Computed replacements in a 65-residue minibinder against a WYL domain-containing protein

The target is a WYL domain-containing protein from Actinomycetes, and the sequence used here may be only one domain of it. WYL domains are commonly found in bacterial transcriptional regulators.

Target sequence: MRWVIDAVAKVTIDAPVDGLEPIDSPVVNIGVLGELARACLLGRRVEFKHSQRNGATKDRRVDPLAMVNTVRRWYLVAFDVDTDDWQTYRVDRISDVAVSQMPIRSHTFPGPSVDEWVTRQLSAGWQQVTATVRVHATVDTVQRWVAPAWGAIEQETTRTTIVHAGAESYESIARWLLLLQADIEVLEPNELRTAFVHVAQQAARAAQPG

The site is built mostly on a helical stretch of the target running from Ile30 to Leu42. Target residues Ile30, Leu33, Ala37, Leu41 and Leu42 give it a greasy character, Gly31 and Gly34 leave room for close approach, and Glu35 and Arg38 add opposite charges. Beside the helices lie strand residues Asn69 and Trp74 and loop residues Val28 and Arg72.

The binder is a minibinder of 65 residues, and it begins from this sequence.

Starting binder sequence: SNNARDELLGFGYGPDVVELLRKPDPSTPEERAETIKAIDAALAQYPDDPELQVFLKVYRIYLKQ

The two are predicted to dock like this:
Amino acid sequence: MRWVIDAVAKVTIDAPVDGLEPIDSPVVNIGVLGELARACLLGRRVEFKHSQRNGATKDRRVDPLAMVNTVRRWYLVAFDVDTDDWQTYRVDRISDVAVSQMPIRSHTFPGPSVDEWVTRQLSAGWQQVTATVRVHATVDTVQRWVAPAWGAIEQETTRTTIVHAGAESYESIARWLLLLQADIEVLEPNELRTAFVHVAQQAARAAQPG
Amino acid sequence: SNNARDELLGFGYGPDVVELLRKPDPSTPEERAETIKAIDAALAQYPDDPELQVFLKVYRIYLKQ
Repeated sequence: MRWVIDAVAKVTIDAPVDGLEPIDSPVVNIGVLGELARACLLGRRVEFKHSQRNGATKDRRVDPLAMVNTVRRWYLVAFDVDTDDWQTYRVDRISDVAVSQMPIRSHTFPGPSVDEWVTRQLSAGWQQVTATVRVHATVDTVQRWVAPAWGAIEQETTRTTIVHAGAESYESIARWLLLLQADIEVLEPNELRTAFVHVAQQAARAAQPG
Repeated sequence: SNNARDELLGFGYGPDVVELLRKPDPSTPEERAETIKAIDAALAQYPDDPELQVFLKVYRIYLKQ
């Protein structure tokens, strides 16, 4: 059975899209999306160039499994035949797509489902920075707003919750935490305190008469 | 790009689907909404066509972003 777009819709619901949007929503070509989706459907090997974070480009040969759309980004889940391992590729970093006539090989998928596996991979790649805060709200209240992919939660007292947050930046953590509409104490690190100051200054500027 | 749409255009769909596949990508919110309506109609008209289903479901998501 191949993963189709319906699994993508399920993963999108699990992302904290309702409270947060990524600051960077990269543009992807619909032609690239169509070619990759067709390769997943037909079970065909794909070759492409992949841009890494450092700007280097690497040639990839993969057996594609599924396309996933979450947090307004497109991902390809595929087995990389050269490294002999499963990978998740950001489609906005893919170029020069060539779909082979070669059928994919059978590979054992390591997770219980594609959407759960991608959620774990995105959490690891999403959390470029981490912070710890005290939220003056019950764990049940905080749990309604914090998807498992975005942070870990532990009850401190009956009225306070510790949140171990991760995101692409401290500004993203600060904006996300403000959506809780509860008093927040930054426990660590100082960079998050600085981020709250920057967000407060932005809000103050928006309120100024022009 | 051109390959996925070109393959679908060779399958002999009715004129509304052919128009949908050939027209330029919408650039305004109103044009996107019209295109999404056309996509939904095409998905309903050809429910057992996996290549059309996959492309149009991806395109629908792409247009809503």

In the starting model, two binder helices do most of the work. On helix 1, Ala4 sits against target Gly34 and Glu7 lies over target Arg38. On helix 4, Pro50, Glu51 and Val54 cover target Leu41, Phe55 rests on Gly34, Val58 reaches Leu33 and Trp74, Tyr59 and Tyr62 cover Ile30, and Ile61 sits on Asn69 and Trp74. Gln65, in the loop at the end of the chain, hydrogen-bonds with Asn69 and Trp74.

Everything said here about structure and binding is computed, not measured. Each trial is compared with the parent sequence, meaning the best design so far.

Trial 1. The replacement is Ala4Val, in binder helix 1. Ala4 packs against target Gly34, and its backbone hydrogen-bonds to target Glu35. Swapped into the parent sequence, Ala4Val is predicted to boost binding to the target, and it is carried forward. Val4 now touches Glu35 and Arg38 as well as Gly34, while the backbone hydrogen bond is no longer seen. Elsewhere, binder Ile61 gains contact with target Thr12, and binder Tyr62 loses a hydrogen bond to the backbone of target Val28. The likely reason is size: valine offers more nonpolar surface than alanine.

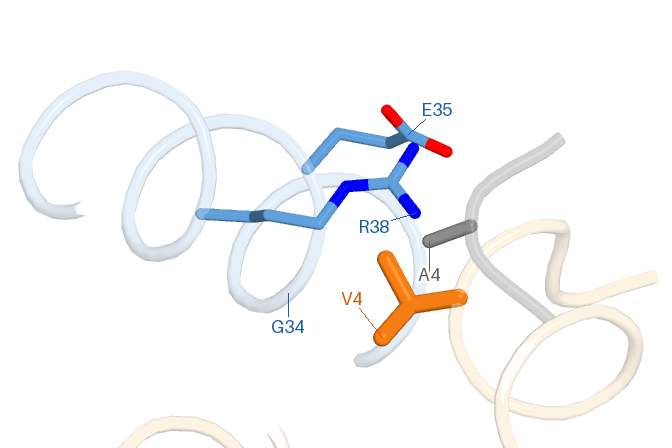
Close-up of Ala4Val with target residues Gly34, Glu35 and Arg38; the old side chain is gray, the new one orange and the target's residues blue. Here and below, any dashes link polar atoms that lie close in one sampled model; a bond that most other predictions lack is treated as absent in the text.

Trial 2. Three replacements are made together: Asn2Asp, Asn3Lys and Val18Thr. Asn2, in the loop before helix 1, packs against target Gly31. Asn3, at the start of helix 1, only grazes target Glu35, and Val18, in helix 2, has no lasting contact with the target. The predicted outcome for binding is an improvement, and all three replacements join the parent sequence. Asp2 keeps the contact with Gly31, Lys3 lightly touches both Glu35 and Arg38, and Thr18 remains away from the target. Val4 loses its contact with Arg38, and Ile61 loses Thr12. A positive lysine near negative Glu35 may help, but the three changes are never separated, so none can be credited alone.

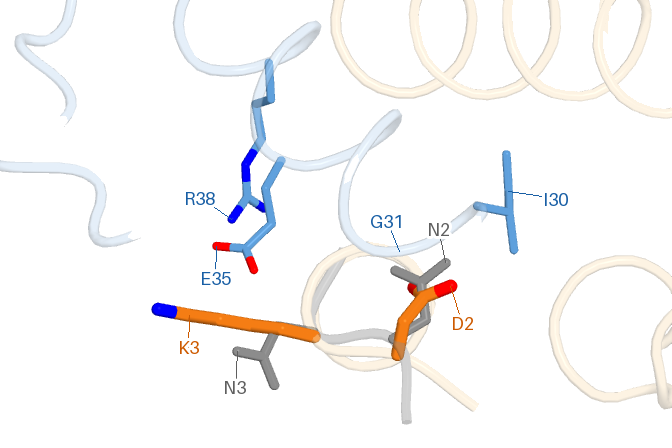
Close-up of Asn2Asp and Asn3Lys with target residues Ile30, Gly31, Glu35 and Arg38.

Trial 3. The replacements are Val4Ser in helix 1, with Lys57Glu and Ile61Ala in helix 4. Val4 packs against target Gly34 and Glu35, Lys57 makes only slight contact with target Ile5, and Ile61 covers target Asn69 and Trp74. The model says this combination greatly weakens the interface with the target, so the parent sequence stands. Ser4 stays on Gly34 and forms hydrogen bonds with Glu35, through both its backbone and its side chain. Glu57 has no stable contact, and Ala61 keeps Trp74 but not Asn69. Lys3 now packs on Glu35, and binder Glu51 forms a salt bridge with Arg38. The new polar contacts evidently do not make up the difference in the prediction; lost nonpolar surface at positions 4 and 61 is a plausible reason, though the trial cannot divide the blame.

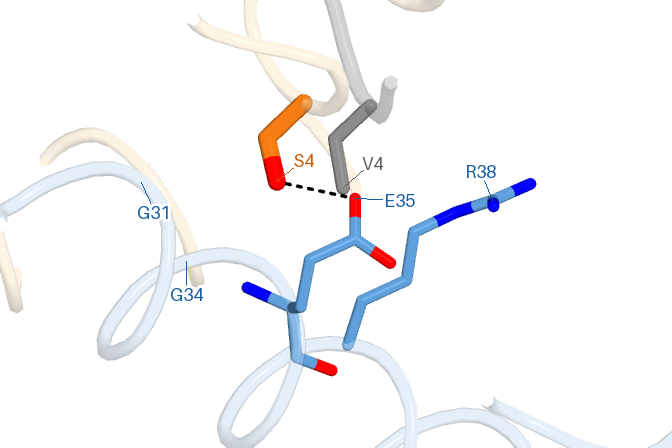
Close-up of Val4Ser with target residues Gly31, Gly34, Glu35 and Arg38.

Trial 4. A single replacement, Arg5Trp, is made in helix 1. Arg5 sits at the edge of the interface and makes only a marginal contact with target Ile30. With Arg5Trp, the binder is expected to bind much less tightly, and Arg5 is retained. Trp5 actually packs more fully on Ile30, so the contacts do not explain the size of the predicted loss. More contact at one residue does not guarantee a better interface overall.

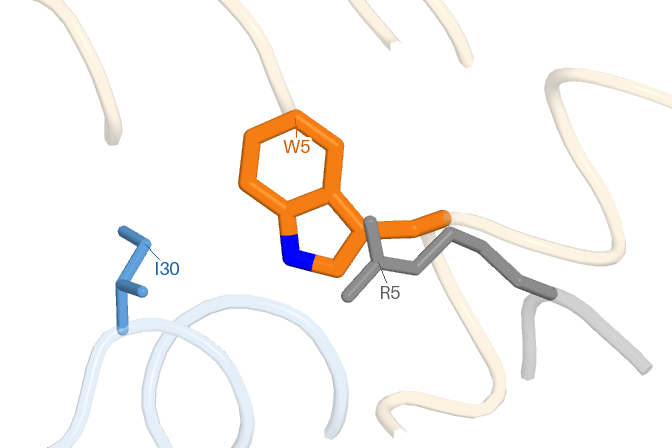
Close-up of Arg5Trp with target residue Ile30.

Trial 5. The replacements are Lys3Arg in helix 1, and Glu51Tyr and Tyr62Val in helix 4. Lys3 lightly touches target Glu35 and Arg38, Glu51 packs against target Leu41, and Tyr62 covers target Ile30 and Leu33. In the presence of all three, predicted binding to the target appears strongly diminished, and none is kept. The model cannot place this variant reliably on the target, so there are no new contacts to interpret. Loss of the aromatic ring at position 62 may contribute, but the other two changes could matter just as much.

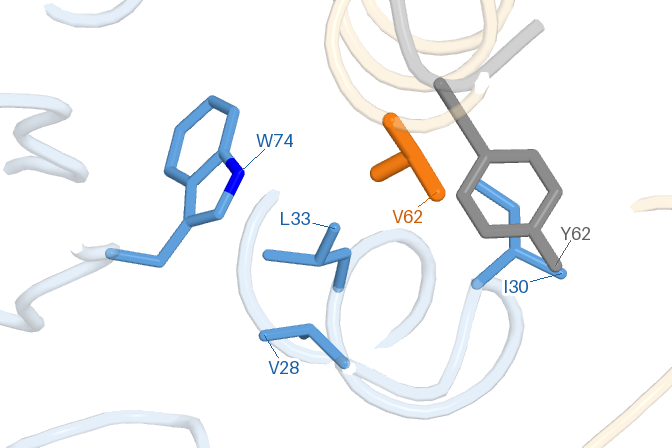
Close-up of Tyr62Val with target residues Val28, Ile30, Leu33 and Trp74.

Trial 6. The replacements are Asp25Glu in a loop, Tyr59Met in helix 4 and Gln65Phe in the loop at the chain's end. Asp25 is only marginally in contact with target Ile30, Tyr59 packs on that same isoleucine, and Gln65 hydrogen-bonds with target Asn69 and Trp74. Here is the computed call for the set: binding is sharply down, and the parent sequence is unchanged. Again the variant has no trustworthy placement. Phenylalanine cannot replace the side-chain hydrogen bonds of glutamine, which is one possible reason, but the three effects remain tangled.

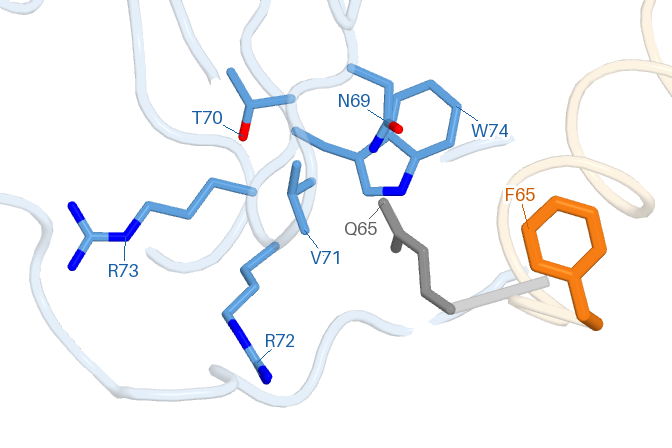
Close-up of Gln65Phe, laid onto the earlier design's pose, with target residues Asn69, Thr70, Val71, Arg72, Arg73 and Trp74.

Trial 7. The replacement is Ile61Gln, in helix 4. Ile61 packs against target Asn69 and Trp74. Swapped into the parent sequence, Ile61Gln is predicted to leave binding to the target about the same, and isoleucine stays. Gln61 still packs on both residues and adds a hydrogen bond with Asn69. The likely reading is a trade: glutamine gives up some nonpolar character but gains a polar partner.

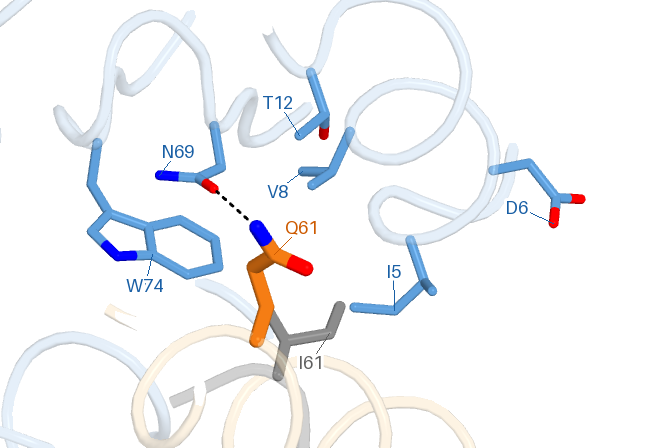
Close-up of Ile61Gln with target residues Ile5, Asp6, Val8, Thr12, Asn69 and Trp74.

Trial 8. Val4Ser and Glu7Tyr in helix 1 are combined with Ile61Ala in helix 4. Val4 packs on target Gly34 and Glu35, Glu7 forms a salt bridge with target Arg38, and Ile61 covers target Asn69 and Trp74. The predicted outcome for binding is a decline, and the parent sequence is kept. Ser4 hydrogen-bonds with Glu35 and with the backbone of Gly31, Tyr7 packs on Arg38 without a salt bridge, and Ala61 touches only Trp74. Lys3 gains packing on Glu35, and Tyr62 regains its hydrogen bond to the backbone of Val28. Tyrosine lacks the negative charge that glutamate sets against Arg38, a likely cost, but one that cannot be separated from the other two changes.

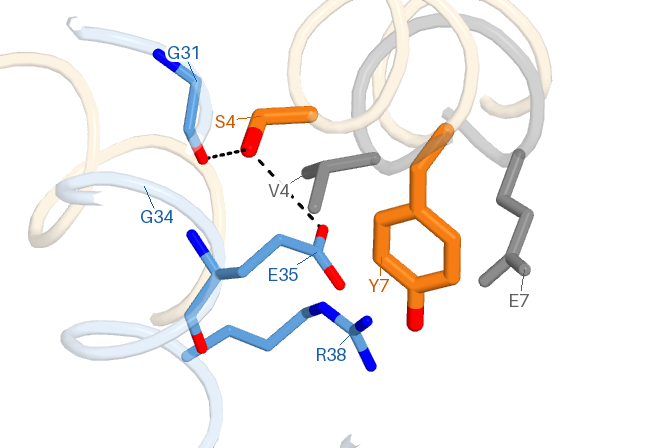
Close-up of Val4Ser and Glu7Tyr with target residues Gly31, Gly34, Glu35 and Arg38.

Trial 9. The replacements are Glu7Tyr in helix 1, Glu51Asn in helix 4 and Gln65Glu in the final loop. Glu7 pairs with target Arg38, Glu51 packs on target Leu41, and Gln65 hydrogen-bonds with target Asn69 and Trp74. The model says the set severely weakens the interface with the target, and nothing is carried forward. No reliable placement emerges, so new contacts cannot be described. Removing negative charge opposite Arg38 may again be part of the cause, without being proven as such.

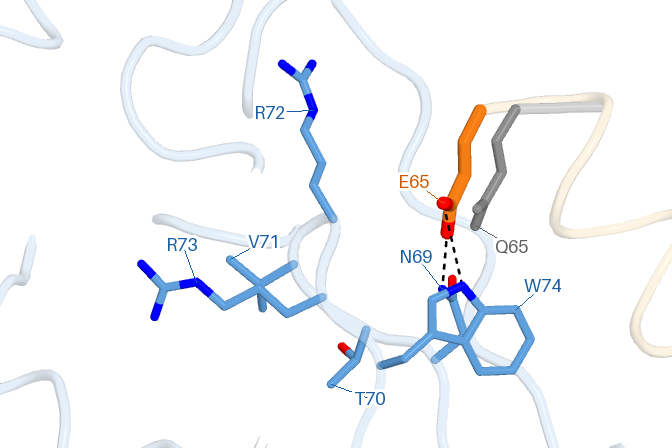
Close-up of Gln65Glu with target residues Asn69, Thr70, Val71, Arg72, Arg73 and Trp74.

Trial 10. Val4Ser is now made alone. In the parent sequence, Val4 packs on target Gly34 and Glu35. With Val4Ser, the binder is expected to bind less tightly, and valine is retained. Ser4 still touches Gly34 and gains several hydrogen bonds, to Glu35 and to the backbone of Gly34, while Lys3 packs on Glu35. Even so, the prediction favors valine. The probable reason is that this spot rewards nonpolar surface more than extra polar contacts.

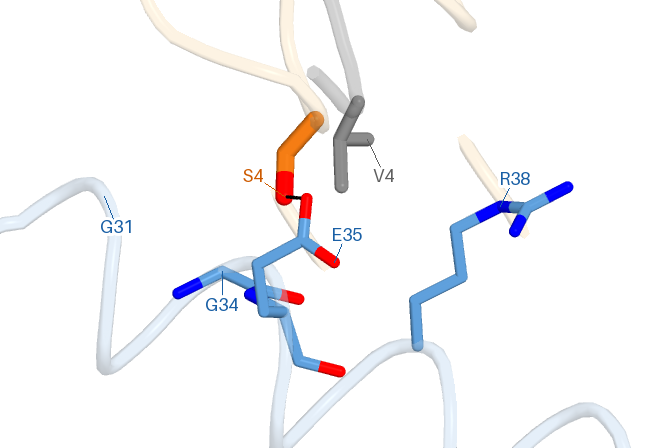
Close-up of Val4Ser with target residues Gly31, Gly34, Glu35 and Arg38.

Trial 11. The replacement is Glu7Asp, in helix 1. Glu7 forms a salt bridge with target Arg38. In the presence of Glu7Asp, predicted binding to the target appears enhanced, and Asp7 enters the parent sequence. The salt bridge is preserved by the shorter acid, which fits a need for negative charge here. The contacts do not show why aspartate should surpass glutamate; indeed, positively charged Lys3 now lies close to Arg38, which would not be expected to help.

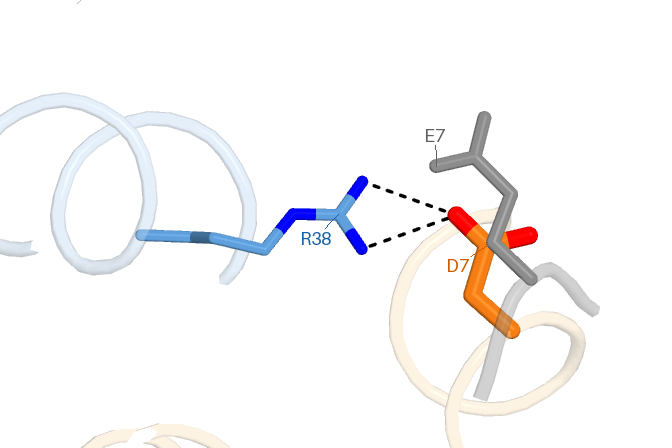
Close-up of Glu7Asp with target residue Arg38.

Trial 12. Ile61Gln is tried again, this time alongside Asp7. Ile61 still packs on target Asn69 and Trp74. Here is the computed call for Ile61Gln: binding is essentially flat, and isoleucine remains. Gln61 once more keeps both packing contacts and hydrogen-bonds with Asn69. The same trade between nonpolar surface and polar pairing probably applies, with the change at position 7 making no evident difference to it.

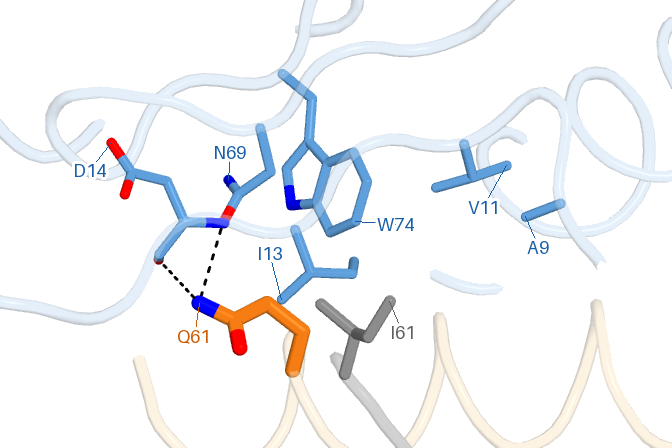
Close-up of Ile61Gln with target residues Ala9, Val11, Ile13, Asp14, Asn69 and Trp74.

Trial 13. Three neighboring replacements are made: Asp2Leu, Lys3His and Val4Lys. Asp2 packs on target Gly31, Lys3 lies near the like-charged Arg38 of the target, and Val4 packs on target Gly34, Glu35 and Arg38. Swapped into the parent sequence, the trio is predicted to impair binding to the target badly, and it is discarded. The variant has no dependable placement. Putting a charged lysine where valine makes nonpolar contact, near Arg38, is a plausible problem, but the changes at positions 2 and 3 may share in the loss.

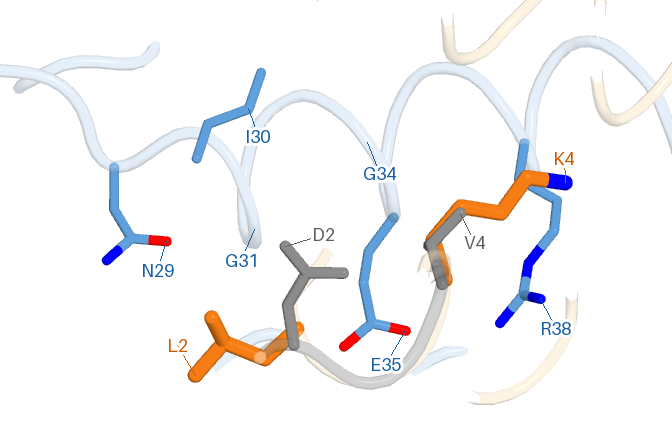
Close-up of Val4Lys and Asp2Leu, laid onto the earlier design's pose, with target residues Asn29, Ile30, Gly31, Gly34, Glu35 and Arg38.

Trial 14. The replacement is Tyr59Leu, in helix 4. Tyr59 packs on target Ile30. The predicted outcome for binding is a decline, and tyrosine is kept. Leu59 still touches Ile30, but nearby Phe55 loses its own contact with that residue, while Tyr62 gains a hydrogen bond to the backbone of Val28. The likely reason is that leucine, though nonpolar, lacks the broad aromatic ring of tyrosine.

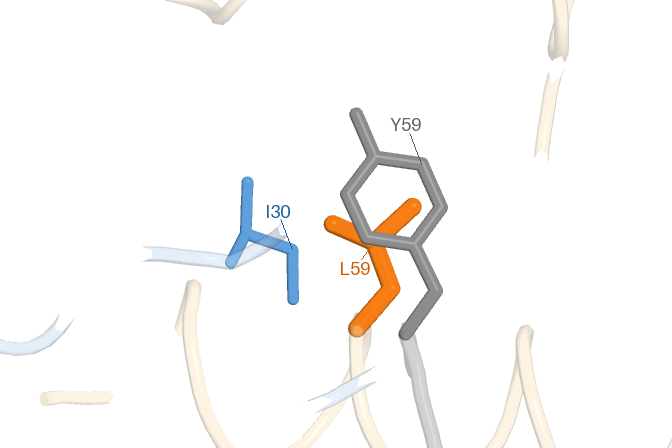
Close-up of Tyr59Leu with target residue Ile30.

Trial 15. The replacement is Ile61Pro, in helix 4. Ile61 packs on target Asn69 and Trp74. The model says Ile61Pro weakens the interface with the target, and isoleucine stays. Pro61 keeps Trp74 but loses Asn69, and Gln65 also loses its hydrogen bond with Asn69. Proline generally fits poorly within a helix, which may explain the loss.

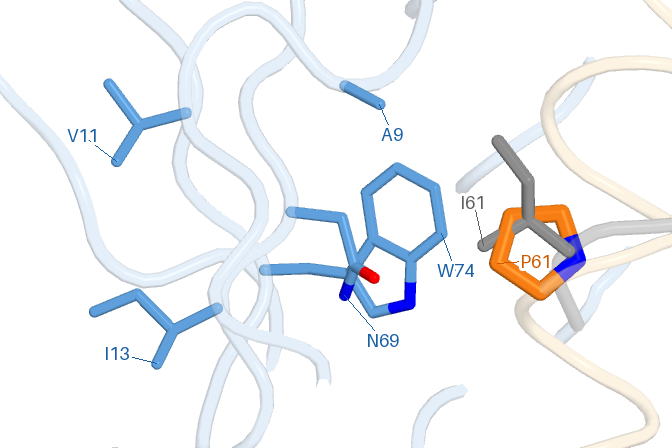
Close-up of Ile61Pro with target residues Ala9, Val11, Ile13, Asn69 and Trp74.

Trial 16. The replacement is Asp25Leu, in a loop. Asp25 makes only a fleeting contact with target Ile30. With Asp25Leu, the binder is expected to bind less tightly, and aspartate stays. Leu25 packs on Ile30, and Tyr62 gains a hydrogen bond to the backbone of Val28, so the visible contacts improve while the prediction worsens. They offer no explanation.

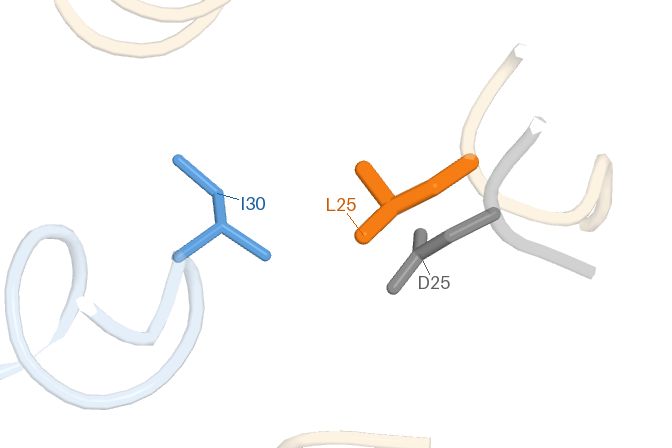
Close-up of Asp25Leu with target residue Ile30.

The overall best design is therefore the parent sequence from trial 11, carrying Asn2Asp, Asn3Lys, Ala4Val, Glu7Asp and Val18Thr. It is predicted to bind far better than the starting design, and its modelled interface is a confident one.

Final binder sequence: SDKVRDDLLGFGYGPDVTELLRKPDPSTPEERAETIKAIDAALAQYPDDPELQVFLKVYRIYLKQ

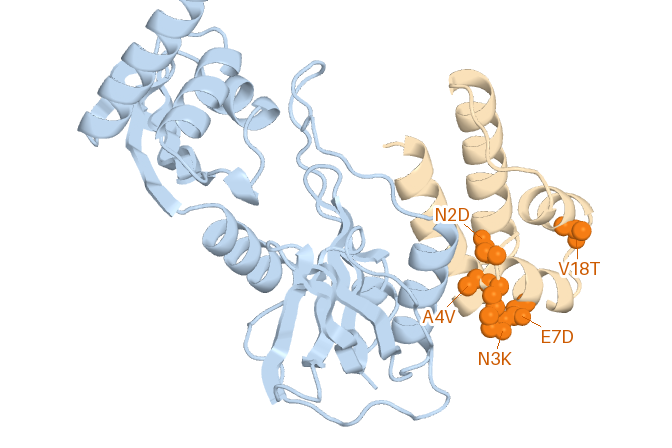
The whole final complex, with the target pale blue, the binder pale orange and the side chains that differ from the start shown as orange spheres.

What this target wants, as far as the predictions go, is a nonpolar helical face with a few well-placed polar groups. At binder position 4, they favor valine over both alanine and serine, against target Gly34 and Glu35. At position 7, they favor a negative charge facing target Arg38, with aspartate ahead of glutamate; tyrosine appears only in combinations that fare worse. Position 59 favors tyrosine over leucine against Ile30. Position 61 accepts isoleucine or glutamine about equally, beside Asn69 and Trp74, but not proline; alanine there is tested only alongside other changes.

Other preferences are less certain. Tyr62 and Gln65 make substantial modelled contacts, and the sets that replace them do badly, but no trial isolates either one. The benefit of Asp2, Lys3 and Thr18 belongs to the group. Pro50, Val54, Phe55 and Val58 line the nonpolar face and are never varied, so keeping them is the cautious choice.

The predictions also advise against adding bulk at the margins simply to gain contact: Arg5Trp and Asp25Leu both pack more on Ile30, yet both are predicted to bind less well. Nor is an added hydrogen bond a reliable sign of improvement, as Val4Ser shows. A replacement here is best judged by its effect on the whole interface, not by the contacts of one side chain.